# Designing an antibody Fv against an MqsA family antitoxin

A lysine projects from a strand of the target and meets a glutamate and an aspartate of the starting antibody's heavy chain. The target is a bacterial MqsA family antitoxin from a type II toxin-antitoxin system, possibly a single domain of it. Nothing here comes from experiment: all structures and outcomes are computed predictions.

Target sequence: MKCAICHNGYTKAGKTSIILERGQATVIIKHIPANICENCGEEYVSSEVNLEILQRAENAFSRGIMLELLDFAA

Starting Fv: VH: QITLKESGPTLVKPTQTLTLTCTFSGFSLTSLRLELSWIRQPPGKALEWLASIDVLNGQTYNPSLKSRLTVTKDTSKNQVVLTMTNMDPVDTATYYCARDDNRGFDYWGQGTLVTVSS VL: DIQMTQSPSSLSTSVGDRVTITCRASQDIQKFVAWYQQKPGKAPKLLIYDADSLESGVASRFSGSGSGTDFTFTISSLQPEDVATYFCQQDDTMILTFGQGTKLEIK

Backbone model:
């Protein structure tokens, strides 16, 4: 996929991480599938993956744990 | 110039607790992308990942060894410490500290051989 | 845990020959496999990441391919300095696992 930000690079399959916070709780989700521009590093996550991230984060926050580390690929 | 170096005892007795320190330089744990990991290799055998730790103190452990492992860090000293309880002769291996940049282990320490013998 | 099975376990061939080593994952790991070279008494050296991306400073005769469960590592023209043990490793999950290794020798 040609990068929509730099217009010079193409994206390649890779992984990214996200930090989500609600109040004092922190959820870290690692190994998230993403397409990453080889030229500028811009990260592109599909709508399906974004929905899964939000669902997992909401589920983690509902458990009330102060810090939770999640493996997206698990 | 990125370097990692393992330090600690080279001989421990069965049931003792092993504590190994990895001292690194040339980079800082400033990105969630980076992890420092402990990996061991028994003589002539495959590599076995033990534990990883990140900038936010997120810790991941090999499930088969989780009850015996603790990984911690001291950011002020650029150190990561592995503690492994109840050592047994089958734990004899070279123990490596390695940096994972979410693509693979791009930098490794030289390794330290730990022998567990009565 | 994701099991990584390498083939062959050892290989002896001649300088200039094409070398192929395979690695099979016990489940779909997308393209998240790395390949390492390890010489006796030394730590592993990363050669290939994300199945087919060459690590900086690594010779172009090394390459990788594959996705899903089947992955291939290739040395296009074997050199004397390539005598080593080669390992694959999956990086799809946070529980990292390695193949058992392939020992490469020159006849």
């Amino acid at each position: 996929m040609k990068c929509a930000i730099c217009h010079n690079g193409y994206t390649k399959a890779g992984k990214t991480s996200i930090i989500l916070e609600r109040g004092q709780a922190t959820v870290i989700i690692k190994h998230i599938p993403a397409n990453i521009c080889e030229n500028c590093g811009e990260e592109y996550v599909s709508s399906e993956v974004n929905l899964e991230i939000l669902q997992r984060a909401e589920n983690a926050f509902s458990r009330g744990i102060m810090l939770e580390l999640l493996d997206f690929a698990a | 110039q990125i370097t990692l170096k393992e330090s600690g005892p080279t001989l421990v007795k069965p049931t003792q607790t092993l504590t190994l320190t990895c001292t690194f330089s040339g980079f800082s744990l400033t990105s969630l992308r980076l992890e420092l990991s402990w990996i061991r290799q028994p003589p002539g055998k495959a590599l076995e990942w033990l534990a990883s730790i990140d900038v936010l103190n997120g810790q991941t452990y090999n499930p088969s060894l989780k009850s015996r492992l603790t990984v911690t860090k001291d950011t002020s000293k650029n150190q990561v410490v592995l503690t492994m309880t109840n050592m047994d002769p089958v734990d004899t291996a070279t123990y490596y500290c390695a940096r994972d940049d979410n693509r693979g282990f791009d930098y490794w320490g030289q390794g330290t051989l730990v022998t567990v013998s009565s | 845990d994701i099991q990584m099975t390498q083939s062959p376990s050892s290989l002896s061939t001649s300088v200039g020959d094409r070398v192929t080593i395979t690695c099979r994952a016990s489940q779909d790991i997308q393209k998240f496999v790395a390949w390492y070279q390890q010489k006796p008494g030394k730590a592993p050296k990363l050669l290939i990441y994300d199945a087919d991306s060459l690590e900086s400073g690594v010779a172009s005769r090394f390459s990788g391919s594959g996705s899903g469960t089947d992955f291939t590592f290739t040395i296009s023209s074997l050199q004397p300095e390539d005598v080593a043990t080669y390992f694959c490793q999956q990086d799809d999950t946070m529980i990292l696992t390695f193949g058992q290794g392939t020992k490469l020798e020159i006849k």

Numbering is sequential along each chain and follows no antibody scheme. Antibody residues are marked heavy or light, and all others belong to the target.

At the start, that lysine, K30, forms salt bridges with heavy E35 and D54, while heavy L32 and L56 cover target I19 and I28. Target K15 is surrounded by heavy N102, light F32 and light D91. Light CDR3 also reaches target H31 and D71, and light CDR2 meets target K12.

## Round 1: heavy 32

L to I at heavy position 32 is predicted to improve binding, and the variant becomes the running best. Both side chains lie against target S17, I19, I28 and K30 from CDR1, but the neighbouring heavy R33 gains a salt bridge with target E43. Isoleucine branches closer to the backbone, which may settle the loop in a way that favors this pairing.

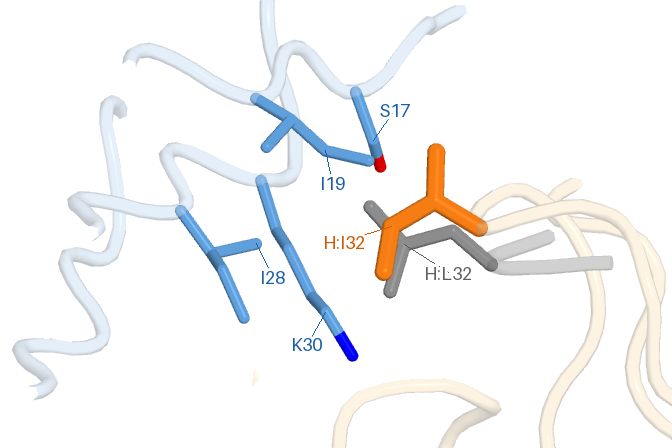
L to I at heavy position 32, with the old side chain gray, the new one orange, and target S17, I19, I28 and K30 blue. Here and below, any dashes link polar atoms that lie close in one sampled model; the text counts only contacts that most of the models share.

## Round 2: light 93

With T to I at light position 93, predicted affinity falls sharply, and the mutation is dropped. This CDR3 threonine only grazes target H31, D71 and A73, and the variant cannot be placed reliably on the target. Such faint contacts do not explain the loss.

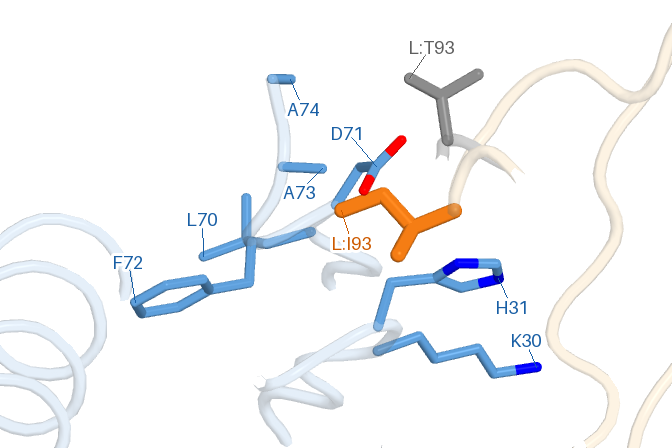
T to I at light position 93, overlaid on the earlier pose, near target H31, D71 and A73.

## Round 3: light 32

F to M at light position 32 has a strongly negative predicted effect, so phenylalanine stays. Its ring, in CDR1, rests on target G14 and K15, whereas the variant has no dependable binding geometry. Glycine leaves the strand's backbone exposed, and a flat ring plausibly covers it better than a flexible chain.

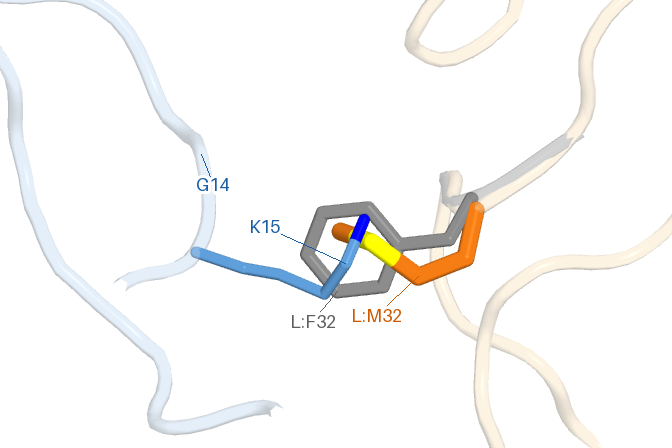
F to M at light position 32, overlaid on the earlier pose, beside target G14 and K15.

## Round 4: light 92 and 94

D to Y at light position 92 and M to L at light position 94 together raise predicted affinity greatly, and both join the running best. Light Y92 keeps the backbone hydrogen bond to target H31 and adds packing against A73. Light L94, like the methionine, touches target K30, H31, L69 and D71 and makes a backbone hydrogen bond to D71. Between them, light T93 gains a backbone hydrogen bond to target H31.

Added nonpolar contact and a better seated CDR3 could account for the gain, but neither mutation is tested alone.

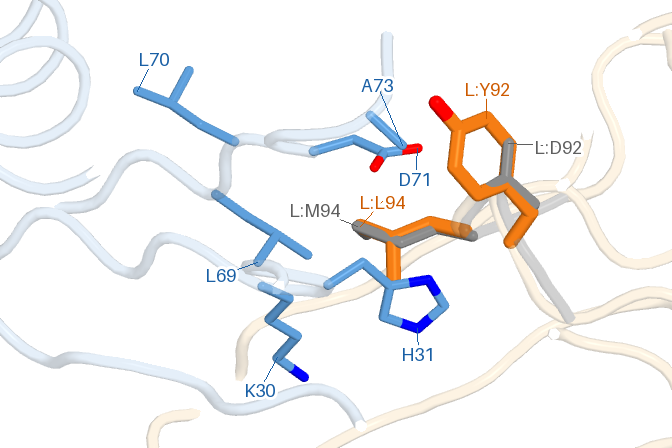
D to Y at light position 92 and M to L at light position 94, with target K30, H31, L69, D71 and A73.

## Round 5: light 32

F to M at light position 32, now made in the updated running best, is again predicted to impair binding severely and is discarded. Methionine reaches target G14 and K15 as phenylalanine does, but light D91 loses its backbone hydrogen bond to target K15. The ring may therefore also help hold the adjacent loop against the target.

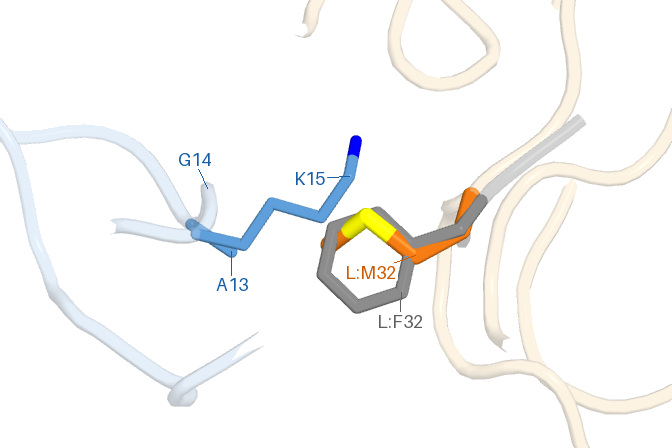
F to M at light position 32, next to target A13, G14 and K15.

## Round 6: light 91

Predicted binding is essentially unchanged by D to N at light position 91, and the running best keeps aspartate. The backbone hydrogen bonds from this CDR3 residue to target K15 and H31 persist, while the salt bridge with K15 becomes a hydrogen bond. In this setting, a neutral polar partner seems to serve the lysine about as well as a charged one.

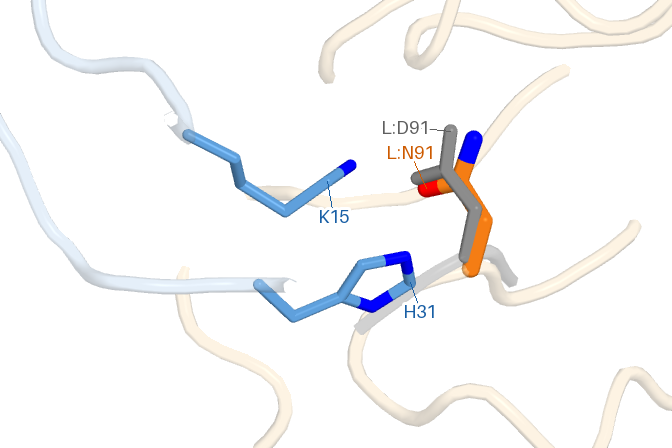
D to N at light position 91, with target K15 and H31.

## Round 7: heavy 32 and 102

I to L at heavy position 32, combined with N to G at heavy position 102, greatly reduces predicted binding, and neither is kept. In the running best, heavy I32 touches target I19, I28 and K30, while heavy N102 in CDR3 lies against target K15 and makes a backbone hydrogen bond to it. The variant yields no trustworthy complex. It undoes round 1, and glycine may loosen CDR3, but the effects cannot be separated.

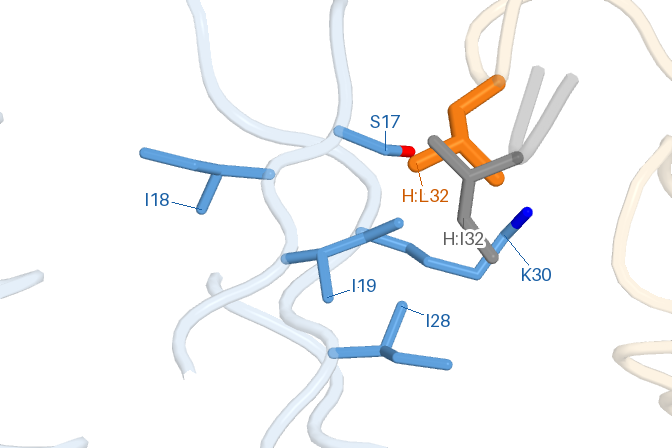
I to L at heavy position 32, among target S17, I19, I28 and K30.

## Round 8: heavy 57

The predicted effect of N to I at heavy position 57 is strongly negative, so asparagine remains. It sits in CDR2 and only brushes target L67, and the variant's placement is uncertain. The contacts offer no explanation, though asparagine can adopt turn conformations that isoleucine tolerates poorly.

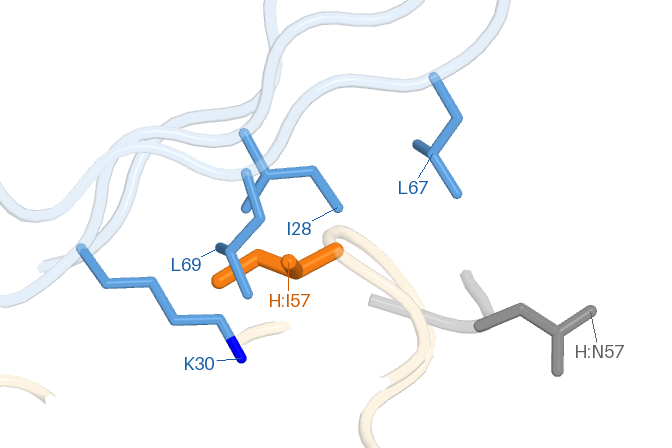
N to I at heavy position 57, overlaid on the earlier pose, near target I28, K30, L67 and L69.

## Round 9: heavy 102

Predicted affinity rises with N to L at heavy position 102, which is carried forward. Leucine preserves the backbone hydrogen bond and packing with target K15 and extends the packing to T16. Elsewhere, heavy I32 loses contact with target K30, and light L94 with target L69. A lysine's long stem and a threonine's methyl group offer nonpolar surface, and covering it appears to outweigh those losses.

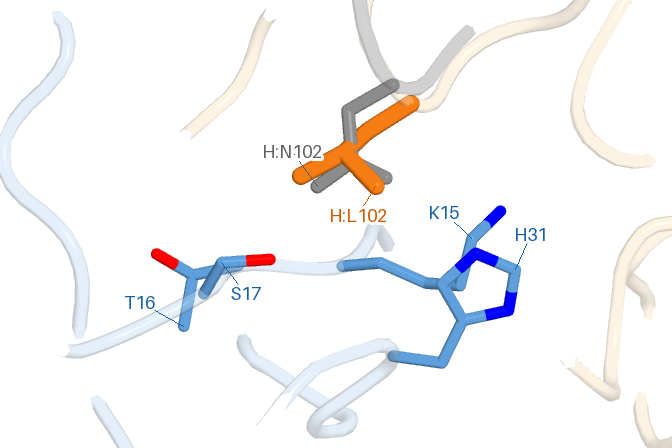
N to L at heavy position 102, with target K15, T16, S17 and H31.

## Round 10: light 94

L to Y at light position 94 is predicted to impair binding, and leucine stays. Tyrosine retains leucine's contacts with target K30, H31 and D71, including the backbone hydrogen bond, and adds L69 and L70. Heavy L102 now reaches target H31 and light D50 forms a salt bridge with target K15, but heavy D54 stops packing against target K30.

The bulkier ring may disturb the fit around that lysine. A design can gain contacts and still fare worse.

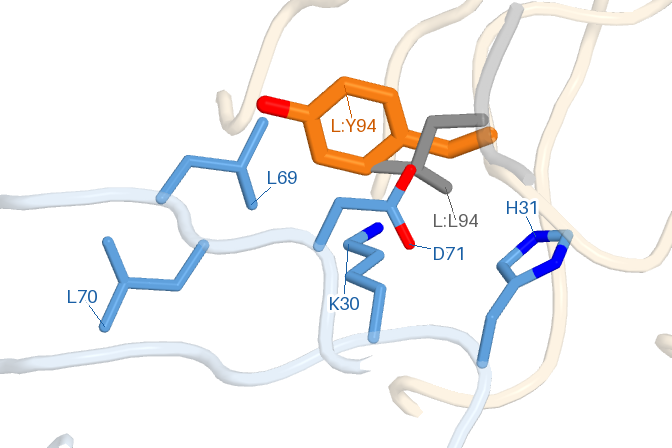
L to Y at light position 94, beside target K30, H31, L69, L70 and D71.

## Round 11: heavy 35 and 60

After E to R at heavy position 35 and T to V at heavy position 60, predicted affinity falls steeply, and both are dropped. Heavy E35 in CDR1 forms a salt bridge with target K30, whereas heavy T60 in CDR2 hardly meets target L69. No reliable arrangement emerges for the variant. Repulsion between arginine and the lysine is a likely cause, although the valine may contribute.

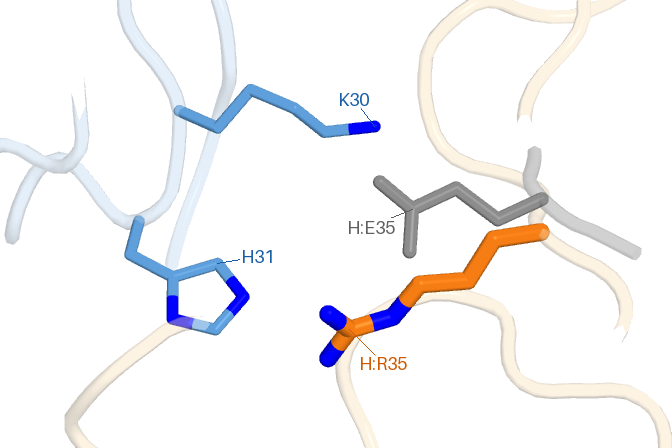
E to R at heavy position 35, with target K30 and H31.

## Round 12: heavy 32 and light 91

Pairing I to L at heavy position 32 with D to N at light position 91 has a large negative predicted effect, and the running best stands. Leucine keeps the contacts with target S17, I19 and I28 and adds K30. Asparagine keeps the backbone hydrogen bonds and again trades the salt bridge with target K15 for a hydrogen bond.

These modest changes do not explain so large a loss. Rounds 1 and 6 would suggest a smaller one, so the mutations may interact or depend on the surrounding sequence.

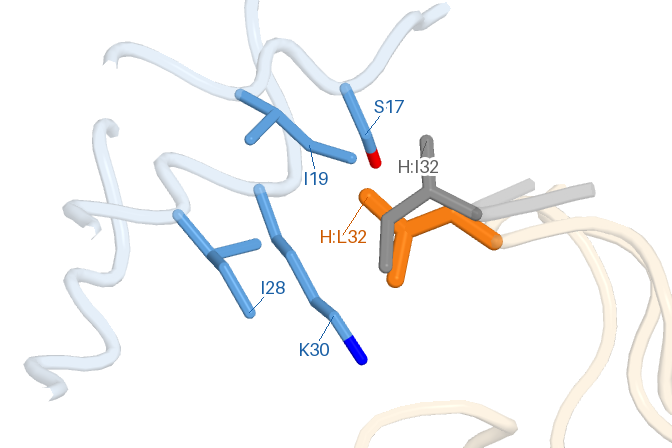
I to L at heavy position 32, with target S17, I19, I28 and K30.

## Round 13: heavy 59 and light 92

Predicted binding is much reduced by Q to M at heavy position 59 with Y to P at light position 92, and neither is adopted. Heavy Q59 in CDR2 skims target L69, while light Y92 rests on target A73 and bonds through the backbone to H31. The variant has no convincing docked structure. Proline lacks an amide hydrogen and restricts the backbone, so it could distort light CDR3, but its effect is not isolated.

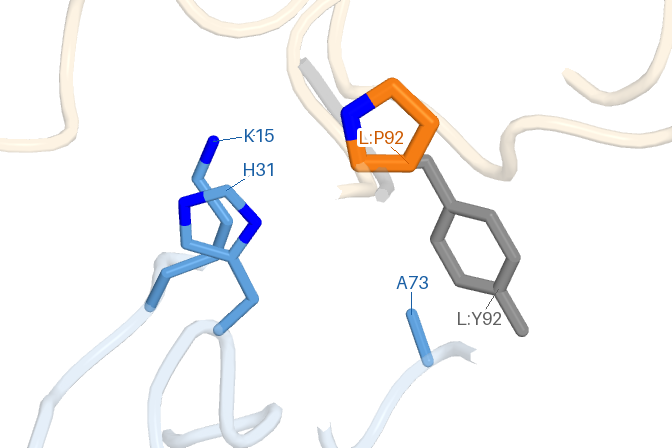
Y to P at light position 92, near target K15, H31 and A73.

## Round 14: light 32

F to D at light position 32 is predicted to impair binding severely and is set aside. Phenylalanine covers target G14 and K15, and with aspartate the complex cannot be modelled with confidence. An acid might seem suited to the nearby lysine, but this result and those for methionine suggest that a broad, flat surface matters more.

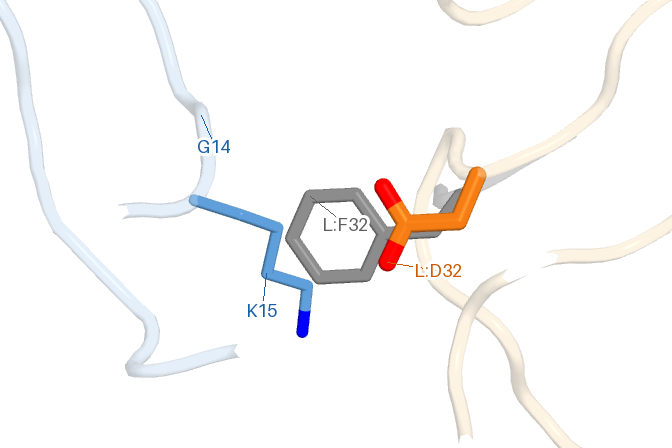
F to D at light position 32, beside target G14 and K15.

## Round 15: heavy 32

With I to H at heavy position 32, predicted affinity falls a long way, so isoleucine is retained. Histidine forms hydrogen bonds to target T16 and E43, stays against S17 and adds a backbone hydrogen bond there, but it leaves I19 and I28. The new polar bonds apparently cannot repay the lost hydrophobic packing.

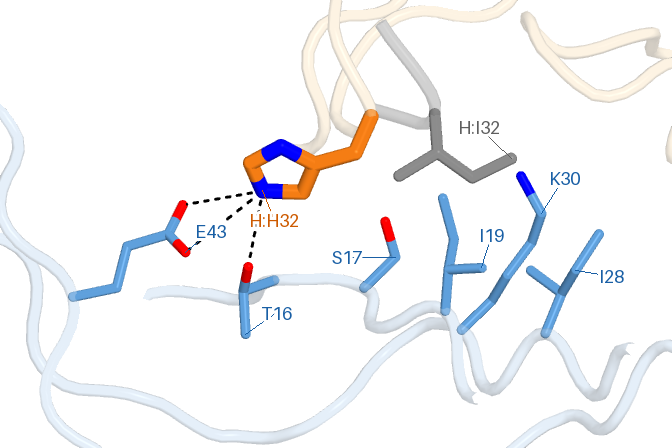
I to H at heavy position 32, among target T16, S17, I19, I28 and E43.

## The resulting design

The best design overall comes from round 9. It carries L to I at heavy position 32, N to L at heavy position 102, D to Y at light position 92 and M to L at light position 94. Its predicted binding is greatly improved over the start, and its interface is modelled with moderate confidence.

Final Fv: VH: QITLKESGPTLVKPTQTLTLTCTFSGFSLTSIRLELSWIRQPPGKALEWLASIDVLNGQTYNPSLKSRLTVTKDTSKNQVVLTMTNMDPVDTATYYCARDDLRGFDYWGQGTLVTVSS VL: DIQMTQSPSSLSTSVGDRVTITCRASQDIQKFVAWYQQKPGKAPKLLIYDADSLESGVASRFSGSGSGTDFTFTISSLQPEDVATYFCQQDYTLILTFGQGTKLEIK

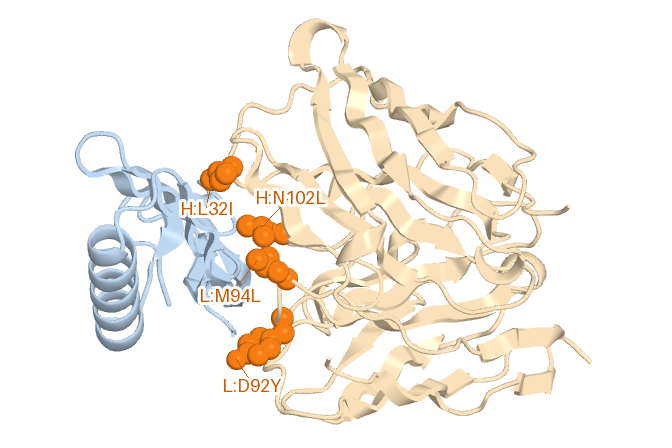
The whole final complex, with the target pale blue, the Fv pale orange, and side chains that differ from the start as orange spheres.

## What this target wants

The predictions favor aliphatic side chains over target I19 and I28, supplied by heavy I32 and L56, and acids facing target K30, supplied by heavy E35 and D54. Around target K15, they favor a flat ring at light 32, leucine at heavy 102 and a hydrogen bond acceptor at light 91, where aspartate is the safer choice. Light Y92 and L94 are favored as a pair, in a loop that makes backbone hydrogen bonds to target H31 and D71. Heavy R33 pairs with target E43 and light D52 with target K12, though neither is varied.

The predictions argue against replacing the ring at light 32, and against histidine at heavy 32 or tyrosine at light 94. A positive charge at heavy 35, glycine at heavy 102 and proline at light 92 also look risky, but each appears only alongside another mutation. Even positions with little contact deserve care, since isoleucine at light 93 or heavy 57 sharply lowers predicted affinity.